The target is a Panacea domain-containing protein from Hyphomicrobiales, possibly one domain of the full protein, and the binder is a 63-residue minibinder. Every structure here is computed, and every effect on binding is a judgment drawn from the modelled interface, with nothing measured.

Target sequence: MTIRLDTAARFLCEQSGWSISNLQLQKLLYLAQVEHAARCNGAELVGDKFQAWDYGPVIPKLYGRLKMFGAGRVEDVFRDALTLKQESDSHESLATVWSDFGDVAPGELIEVTHWDRGGWAQRYEPGIRSIPIRQTDIIEEARNRSEYADEWRSVIAA

Starting binder: MKRREDFTIKDAYQIAEEVWASVEKEQPGLNSEERKEAMKKKVNEKTDDPEIKEMIFKWVDFF

Predicted structure:
């Protein structure tokens, strides 16, 4: 069962103390979708679709809602968000991603989501913004992240 | 500013973020299209290199 997009987004913002930007939030949500697929046998964390944009995976509906903040930190536009259950698989997936990537600089988040063995790389075409990244692509990325961990961990260690 | 062959996507992001902050401070209240235009003007002031500008403008369009 998926959780609402605003619930997932608000959780990550709260973990950051409301310090992360639209760009960072999009990348962290994508990585959480990958983590959830790994942990939960290919299940979706959120039902919203990611698209392969020039600078990484983006959920267009969320991007449009947060564009007003530019490069600045996201403010709480998620007041209707349901509370994330602490004992849930969705909480574990989001918490793990925050632990692993929460302190990663924006440039490295872009790099880690551009990974050649990832879902973005499978779909991205320059000049076309609307190409969806399929859940099957995300499942394959989850497998590759386990098998080729050294390739992407070096990006965030630098 | 780095030379073209050493200029990275991360360098472009950093410049776009700095330009965004400058525009936000100097011209608060712009809508998205006005902000994009103001940012592009500032980028043009920083460099004449068309390839470097294109890399930065892609970030400007994202913001």
């Amino acid at each position: 069962m998926t959780i609402r997009l605003d619930t997932a987004a608000r959780f990550l913002c709260e973990q950051s103390g409301w310090s992360i930007s639209n760009l960072q939030l999009q990348k962290l949500l994508y990585l959480a979708q990958v983590e959830h697929a790994a942990r939960c046998n290919g299940a979706e964390l959120v039902g919203d679709k990611f698209q392969a944009w020039d600078y990484g995976p983006v959920i267009p509906k969320l991007y449009g809602r947060l564009k007003m903040f530019g490069a600045g930190r996201v403010e709480d536009v998620f007041r209707d968000a349901l509370t994330l259950k602490q004992e849930s698989d969705s909480h574990e997936s989001l918490a793990t991603v925050w632990s692993d990537f929460g302190d990663v600089a924006p440039g490295e988040l872009i790099e880690v989501t551009h990974w050649d063995r990832g879902g973005w790389a499978q779909r991205y075409e320059p000049g076309i913004r609307s190409i969806p990244i399929r859940q099957t692509d995300i499942i394959e990325e989850a497998r590759n992240r386990s098998e080729y961990a050294d390739e992407w961990r070096s990006v965030i260690a630098a | 500013m780095k030379r073209r062959e050493d200029f990275t996507i991360k360098d472009a992001y950093q410049i776009a973020e700095e330009v965004w902050a400058s525009v936000e401070k100097e011209q608060p209240g712009l809508n998205s299209e006005e902000r994009k235009e103001a940012m592009k003007k500032k980028v043009n002031e920083k460099t004449d290199d068309p390839e470097i500008k294109e890399m930065i403008f892609k970030w400007v369009d994202f913001f």

The starting design meets the target with three helices. On the first, I9 rests on target Y55, K10 lies against target G107 and forms salt bridges with E108 and E111, Y13 covers target L23 and P106, and W20 lies over the target's G70, A71 and G72 loop. On the second, R35 hydrogen-bonds to the backbone of target K67.

On the binder's third helix, K58 and W59 press on target Y55, with W59 also reaching L23 and I110, while F62 sits against target L23, W53 and Y63. The backbones of binder M55, D61 and F62 hydrogen-bond to target Y55, K67 and Y63 respectively. The binder's terminal F63 rests on target G70 and A71.

Each candidate adds one binder mutation to the running best, initially this design, and is compared with it.

Could you tell me whether R35Y improves the binder's predicted affinity?

Prediction: No, affinity drops. In the second helix, arginine reaches the backbone of target K67, but with tyrosine the binder cannot be placed with confidence. A stiff, uncharged ring may be a poor substitute for a flexible, charged chain here. The starting design stays.

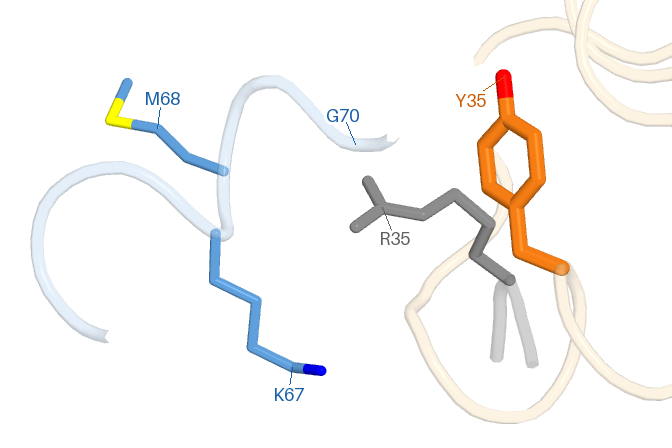
R35Y beside target K67, M68 and G70, with the old side chain gray, the new one orange and target residues blue. These views use one predicted model apiece and draw its polar contacts as dashes; some don't hold up in repeat predictions, and the text doesn't count them.

Does I9V make the binder bind better in the model?

Prediction: No, binding stays about the same. Shortening this first-helix side chain removes its contact with target Y55. Binder M55 also loses its backbone hydrogen bond to that tyrosine, while binder F62 gains contact with it. The changes may offset each other, and the mutation is not kept.

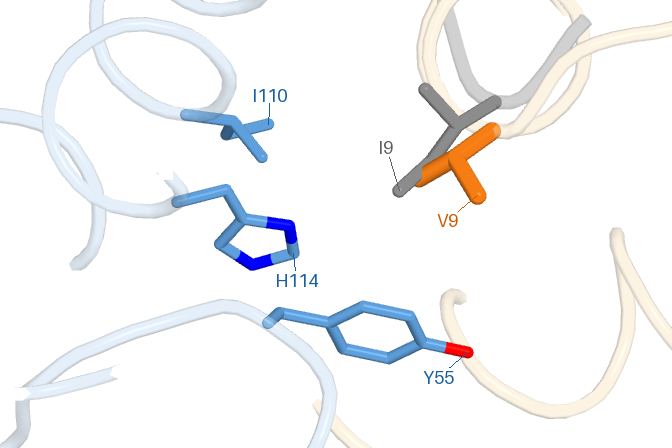
I9V with target Y55, I110 and H114.

Should E17A be considered a predicted gain-of-binding variant?

Prediction: No, it is neutral. Glutamate and alanine alike only graze target A71 from the first helix. Binder F62 picks up target Y55, while the hydrogen bonds from binder R35 and M55 disappear, suggesting that neither bond is essential. The running best is unchanged.

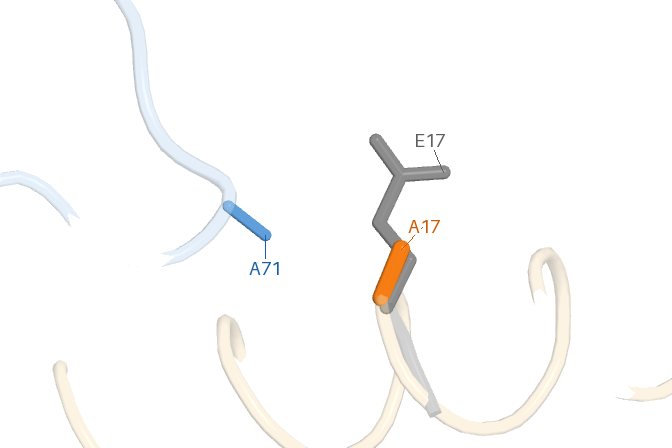
E17A next to target A71.

How would you characterise the computed effect of K58V on binding?

Prediction: Neutral, with binding essentially unaltered. Valine preserves this third-helix position's contact with target Y55 and adds one with D54. A nonpolar surface can apparently do the job here without a positive charge, but it brings no advantage, so lysine stays.

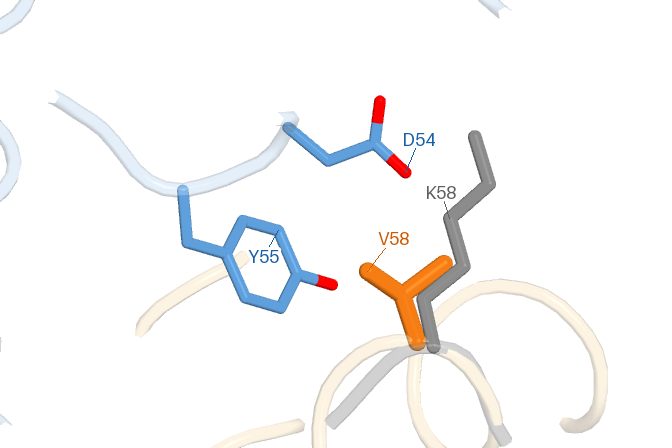
K58V against target D54 and Y55.

If the binder carried F62I, would its binding be expected to get stronger?

Prediction: No, it would weaken instead. Phenylalanine fits against target L23, W53 and Y63, whereas the isoleucine variant has no reliable docking position. Isoleucine is hydrophobic too, so the likely problem is the loss of a broad, flat ring among the target's aromatic side chains. The mutation is dropped.

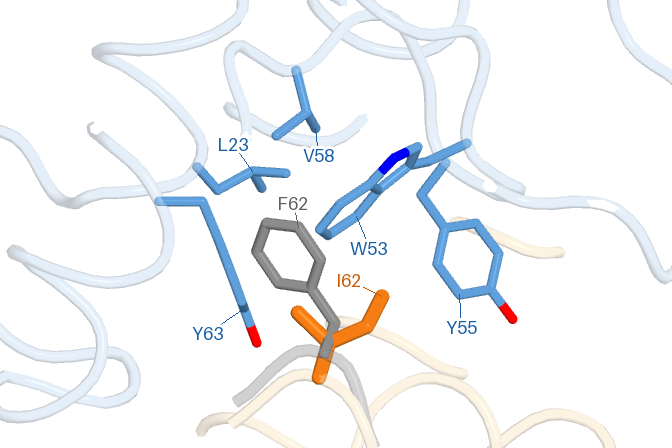
F62I among target L23, W53, Y55, V58 and Y63.

What is the model's verdict on S32R?

Prediction: Favourable, with a large improvement in binding. Serine in the second helix only brushes target K67. Arginine lies along that lysine and hydrogen-bonds to target Y63, a reach that plausibly outweighs bringing like charges together. Elsewhere, binder Y13 gains contact with target I110 and binder K58 with target D54, although binder R35 gives up its hydrogen bond. This candidate becomes the running best.

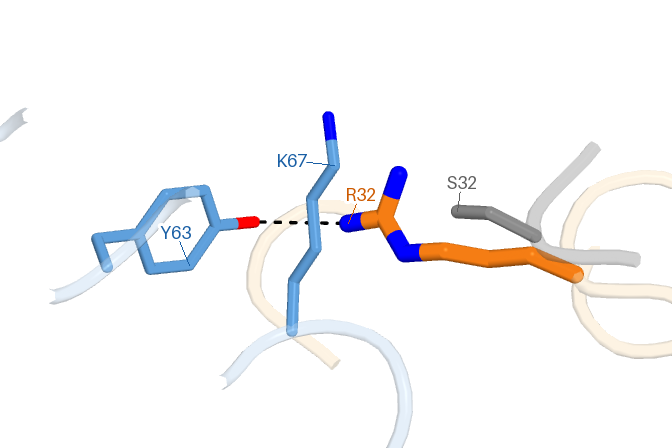
S32R beside target Y63 and K67.

Can you say whether F62M improves predicted affinity?

Prediction: No, affinity drops sharply. Methionine keeps the backbone hydrogen bond to target Y63 and touches W53, Y55 and Y63, but loses L23. The bond from binder R32 to target Y63 also goes, as does binder K58's packing on target D54. The ring may therefore help seat other parts of the interface. The S32R design stays.

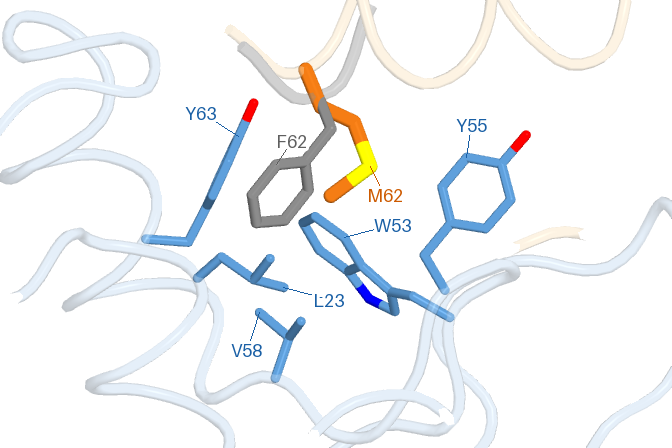
F62M among target L23, W53, Y55, V58 and Y63.

Does Y13I give better modelled binding?

Prediction: Yes, binding goes up. Tyrosine touches target L23, P106 and I110, while isoleucine keeps only I110. Binder K10 now packs against target E108 and binder E17 against target A71. Binder K58 trades a salt bridge with target D54 for a hydrogen bond to its backbone, and binder F62 loses target W53. A smaller hydrophobic side chain may let the first helix settle more comfortably. The running best now carries S32R and Y13I.

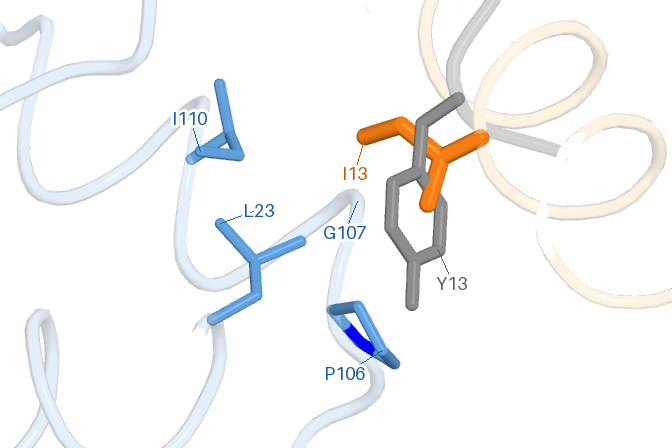
Y13I with target L23, P106, G107 and I110.

Does R32K count as a gain-of-binding variant in the model?

Prediction: No, it loses a great deal of binding. Lysine keeps the charge but makes no hydrogen bond to target Y63 and scarcely meets K67. Binder K10's salt bridge with target E111 and binder K58's bond to the target D54 backbone vanish too. Since serine also falls short, arginine's reach and flat hydrogen-bonding tip seem to be what matter. Arginine stays.

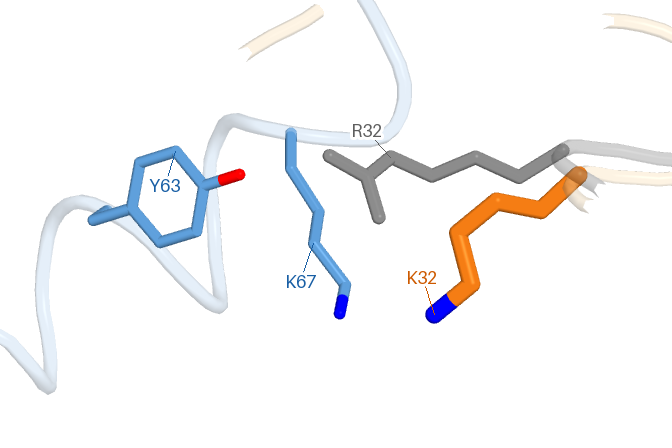
R32K beside target Y63 and K67.

How is S22A expected to affect binding?

Prediction: The effect is neutral. Neither serine nor alanine makes lasting contact with the target from this first-helix position. Alanine generally suits helices, but any such benefit does not show at the interface, and the mutation is not kept.

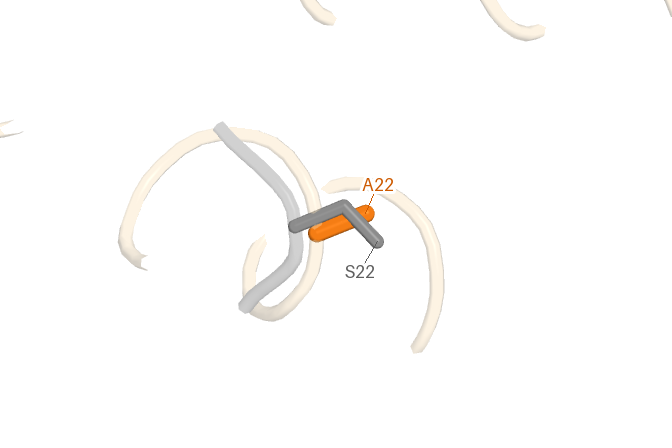
S22A, with no target residue close enough to draw.

With E37A, would modelled binding get stronger?

Prediction: No, it would stay about the same. This second-helix position has no stable partner on the target before or after the mutation, so removing its negative charge appears to matter little. The running best stands.

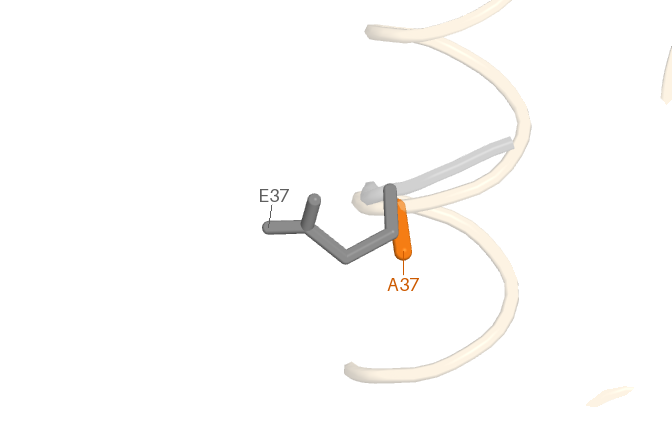
E37A, with no target residue near enough to show.

What is the computed verdict on E54K?

Prediction: Neutral, with binding much as before. The mutation reverses a charge on the binder's third helix, but neither side chain engages the target consistently, which probably explains the indifference. It is not carried forward.

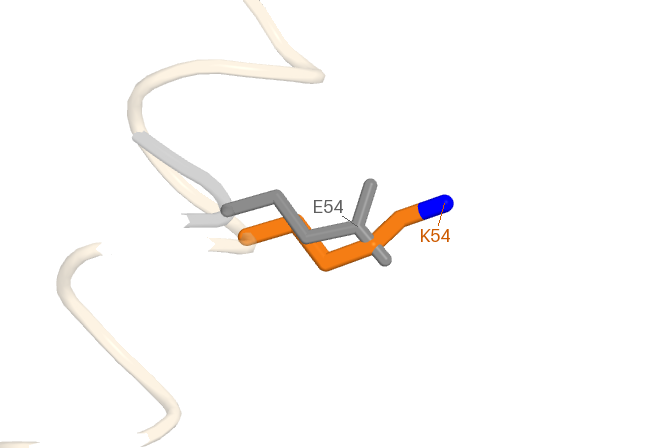
E54K, with no target residue within drawing range.

Could you tell me whether F62K raises predicted affinity?

Prediction: No, affinity falls steeply. In the running best, the phenylalanine lies against target L23, Y55 and Y63. With lysine, no dependable complex emerges. Losing the ring and bringing a charge into largely hydrophobic surroundings are both likely to be costly, and the candidate is set aside.

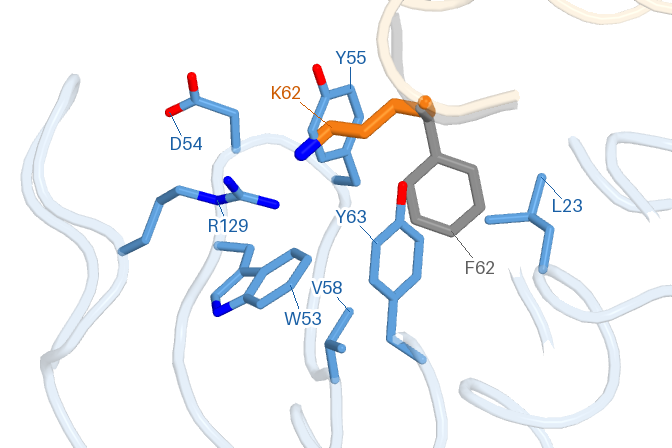
F62K laid onto the earlier design's pose, with target residues including L23, W53, Y55 and Y63.

Does I9K make the binder bind better in the model?

Prediction: No, it binds far worse. Isoleucine by now only skims target I110, and lysine only skims H114, while binder K58 loses its hydrogen bond to the target D54 backbone. Such light contacts do not explain so large a drop. Since valine is tolerated in the starting design, the position may need a compact nonpolar residue, perhaps for the binder's own packing. Isoleucine stays.

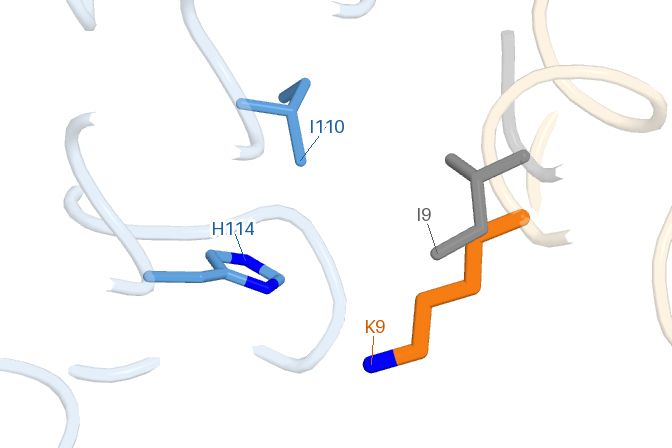
I9K near target I110 and H114.

Should R35L be classed as a predicted gain of binding?

Prediction: No, it loses binding heavily. The arginine now sits at the fringe of target K67, M68 and G70, yet leucine leaves the binder's placement uncertain. Tyrosine is unfavourable too, while the original hydrogen bond seems dispensable. Arginine's charge or structural role may matter, but the contacts leave this unresolved. The running best is retained.

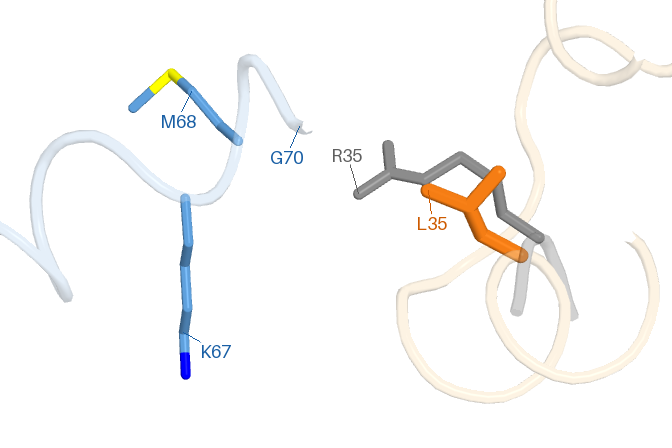
R35L beside target K67, M68 and G70.

How would you characterise the computed effect of F62M now that the binder also carries Y13I?

Prediction: Unfavourable, and binding suffers badly. Phenylalanine rests on target L23, Y55 and Y63, and this time the methionine variant has no trustworthy pose at all. A flexible hydrophobic chain seems unable to replace the ring in either background, so phenylalanine stays.

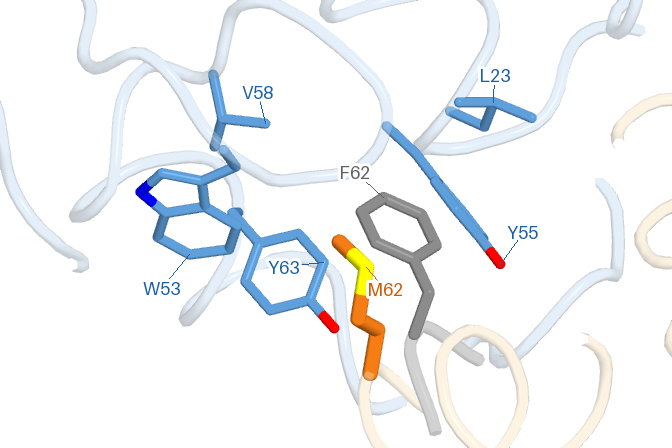
F62M with target L23, W53, Y55, V58 and Y63.

If the binder carried W20F, would predicted binding strengthen?

Prediction: No, it would weaken greatly. Tryptophan spreads from the first helix across target G70, A71 and G72, but the phenylalanine variant cannot be docked with confidence. These small target residues leave the loop's backbone accessible, and a single ring may cover too little of it. The mutation is not kept.

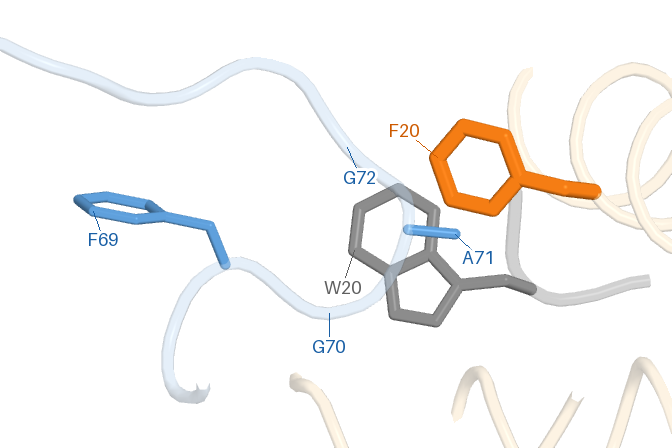
W20F against target F69, G70, A71 and G72.

What is the model's verdict on F62R?

Prediction: Unfavourable, with much weaker binding. Replacing the ring that meets target L23, Y55 and Y63 leaves no convincing bound arrangement. Arginine has a flat tip, but its charge and flexibility probably suit this hydrophobic patch poorly. The running best is unchanged.

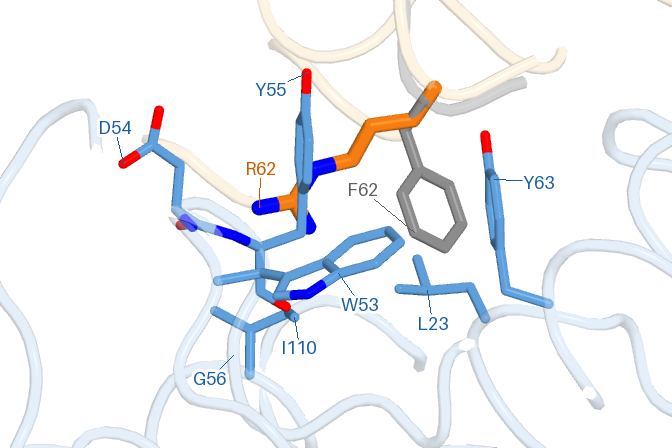
F62R laid onto the earlier design's pose, with target residues including L23, W53, Y55 and Y63.

The best design overall carries Y13I and S32R. It has a confidently modelled interface and is predicted to bind far better than the starting design.

Final binder: MKRREDFTIKDAIQIAEEVWASVEKEQPGLNREERKEAMKKKVNEKTDDPEIKEMIFKWVDFF

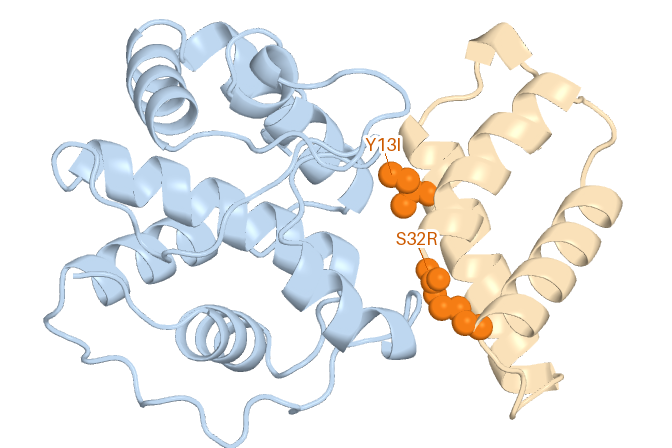
The whole final complex, with the target pale blue, the binder pale orange and the side chains that differ from the start as orange spheres.

The predictions favour an aromatic centre on the binder: phenylalanine at 62 against target L23, Y55 and Y63, and tryptophan at 20 across the target's G70 to G72 loop. They also favour arginine at binder position 32, reaching target Y63, and a compact isoleucine at 13 against target I110. Binder W59 and F63 add hydrophobic packing and K10 pairs with target E108 and E111, though none of these is tested by mutation.

The substitutions tried at binder positions 17, 22, 37, 54 and 58 make little predicted difference. For this target, the predictions favour keeping arginine at binder position 35 and a small branched hydrophobic residue at 9, and avoiding a non-aromatic side chain at 62, a smaller ring at 20, or lysine at 9 or 32.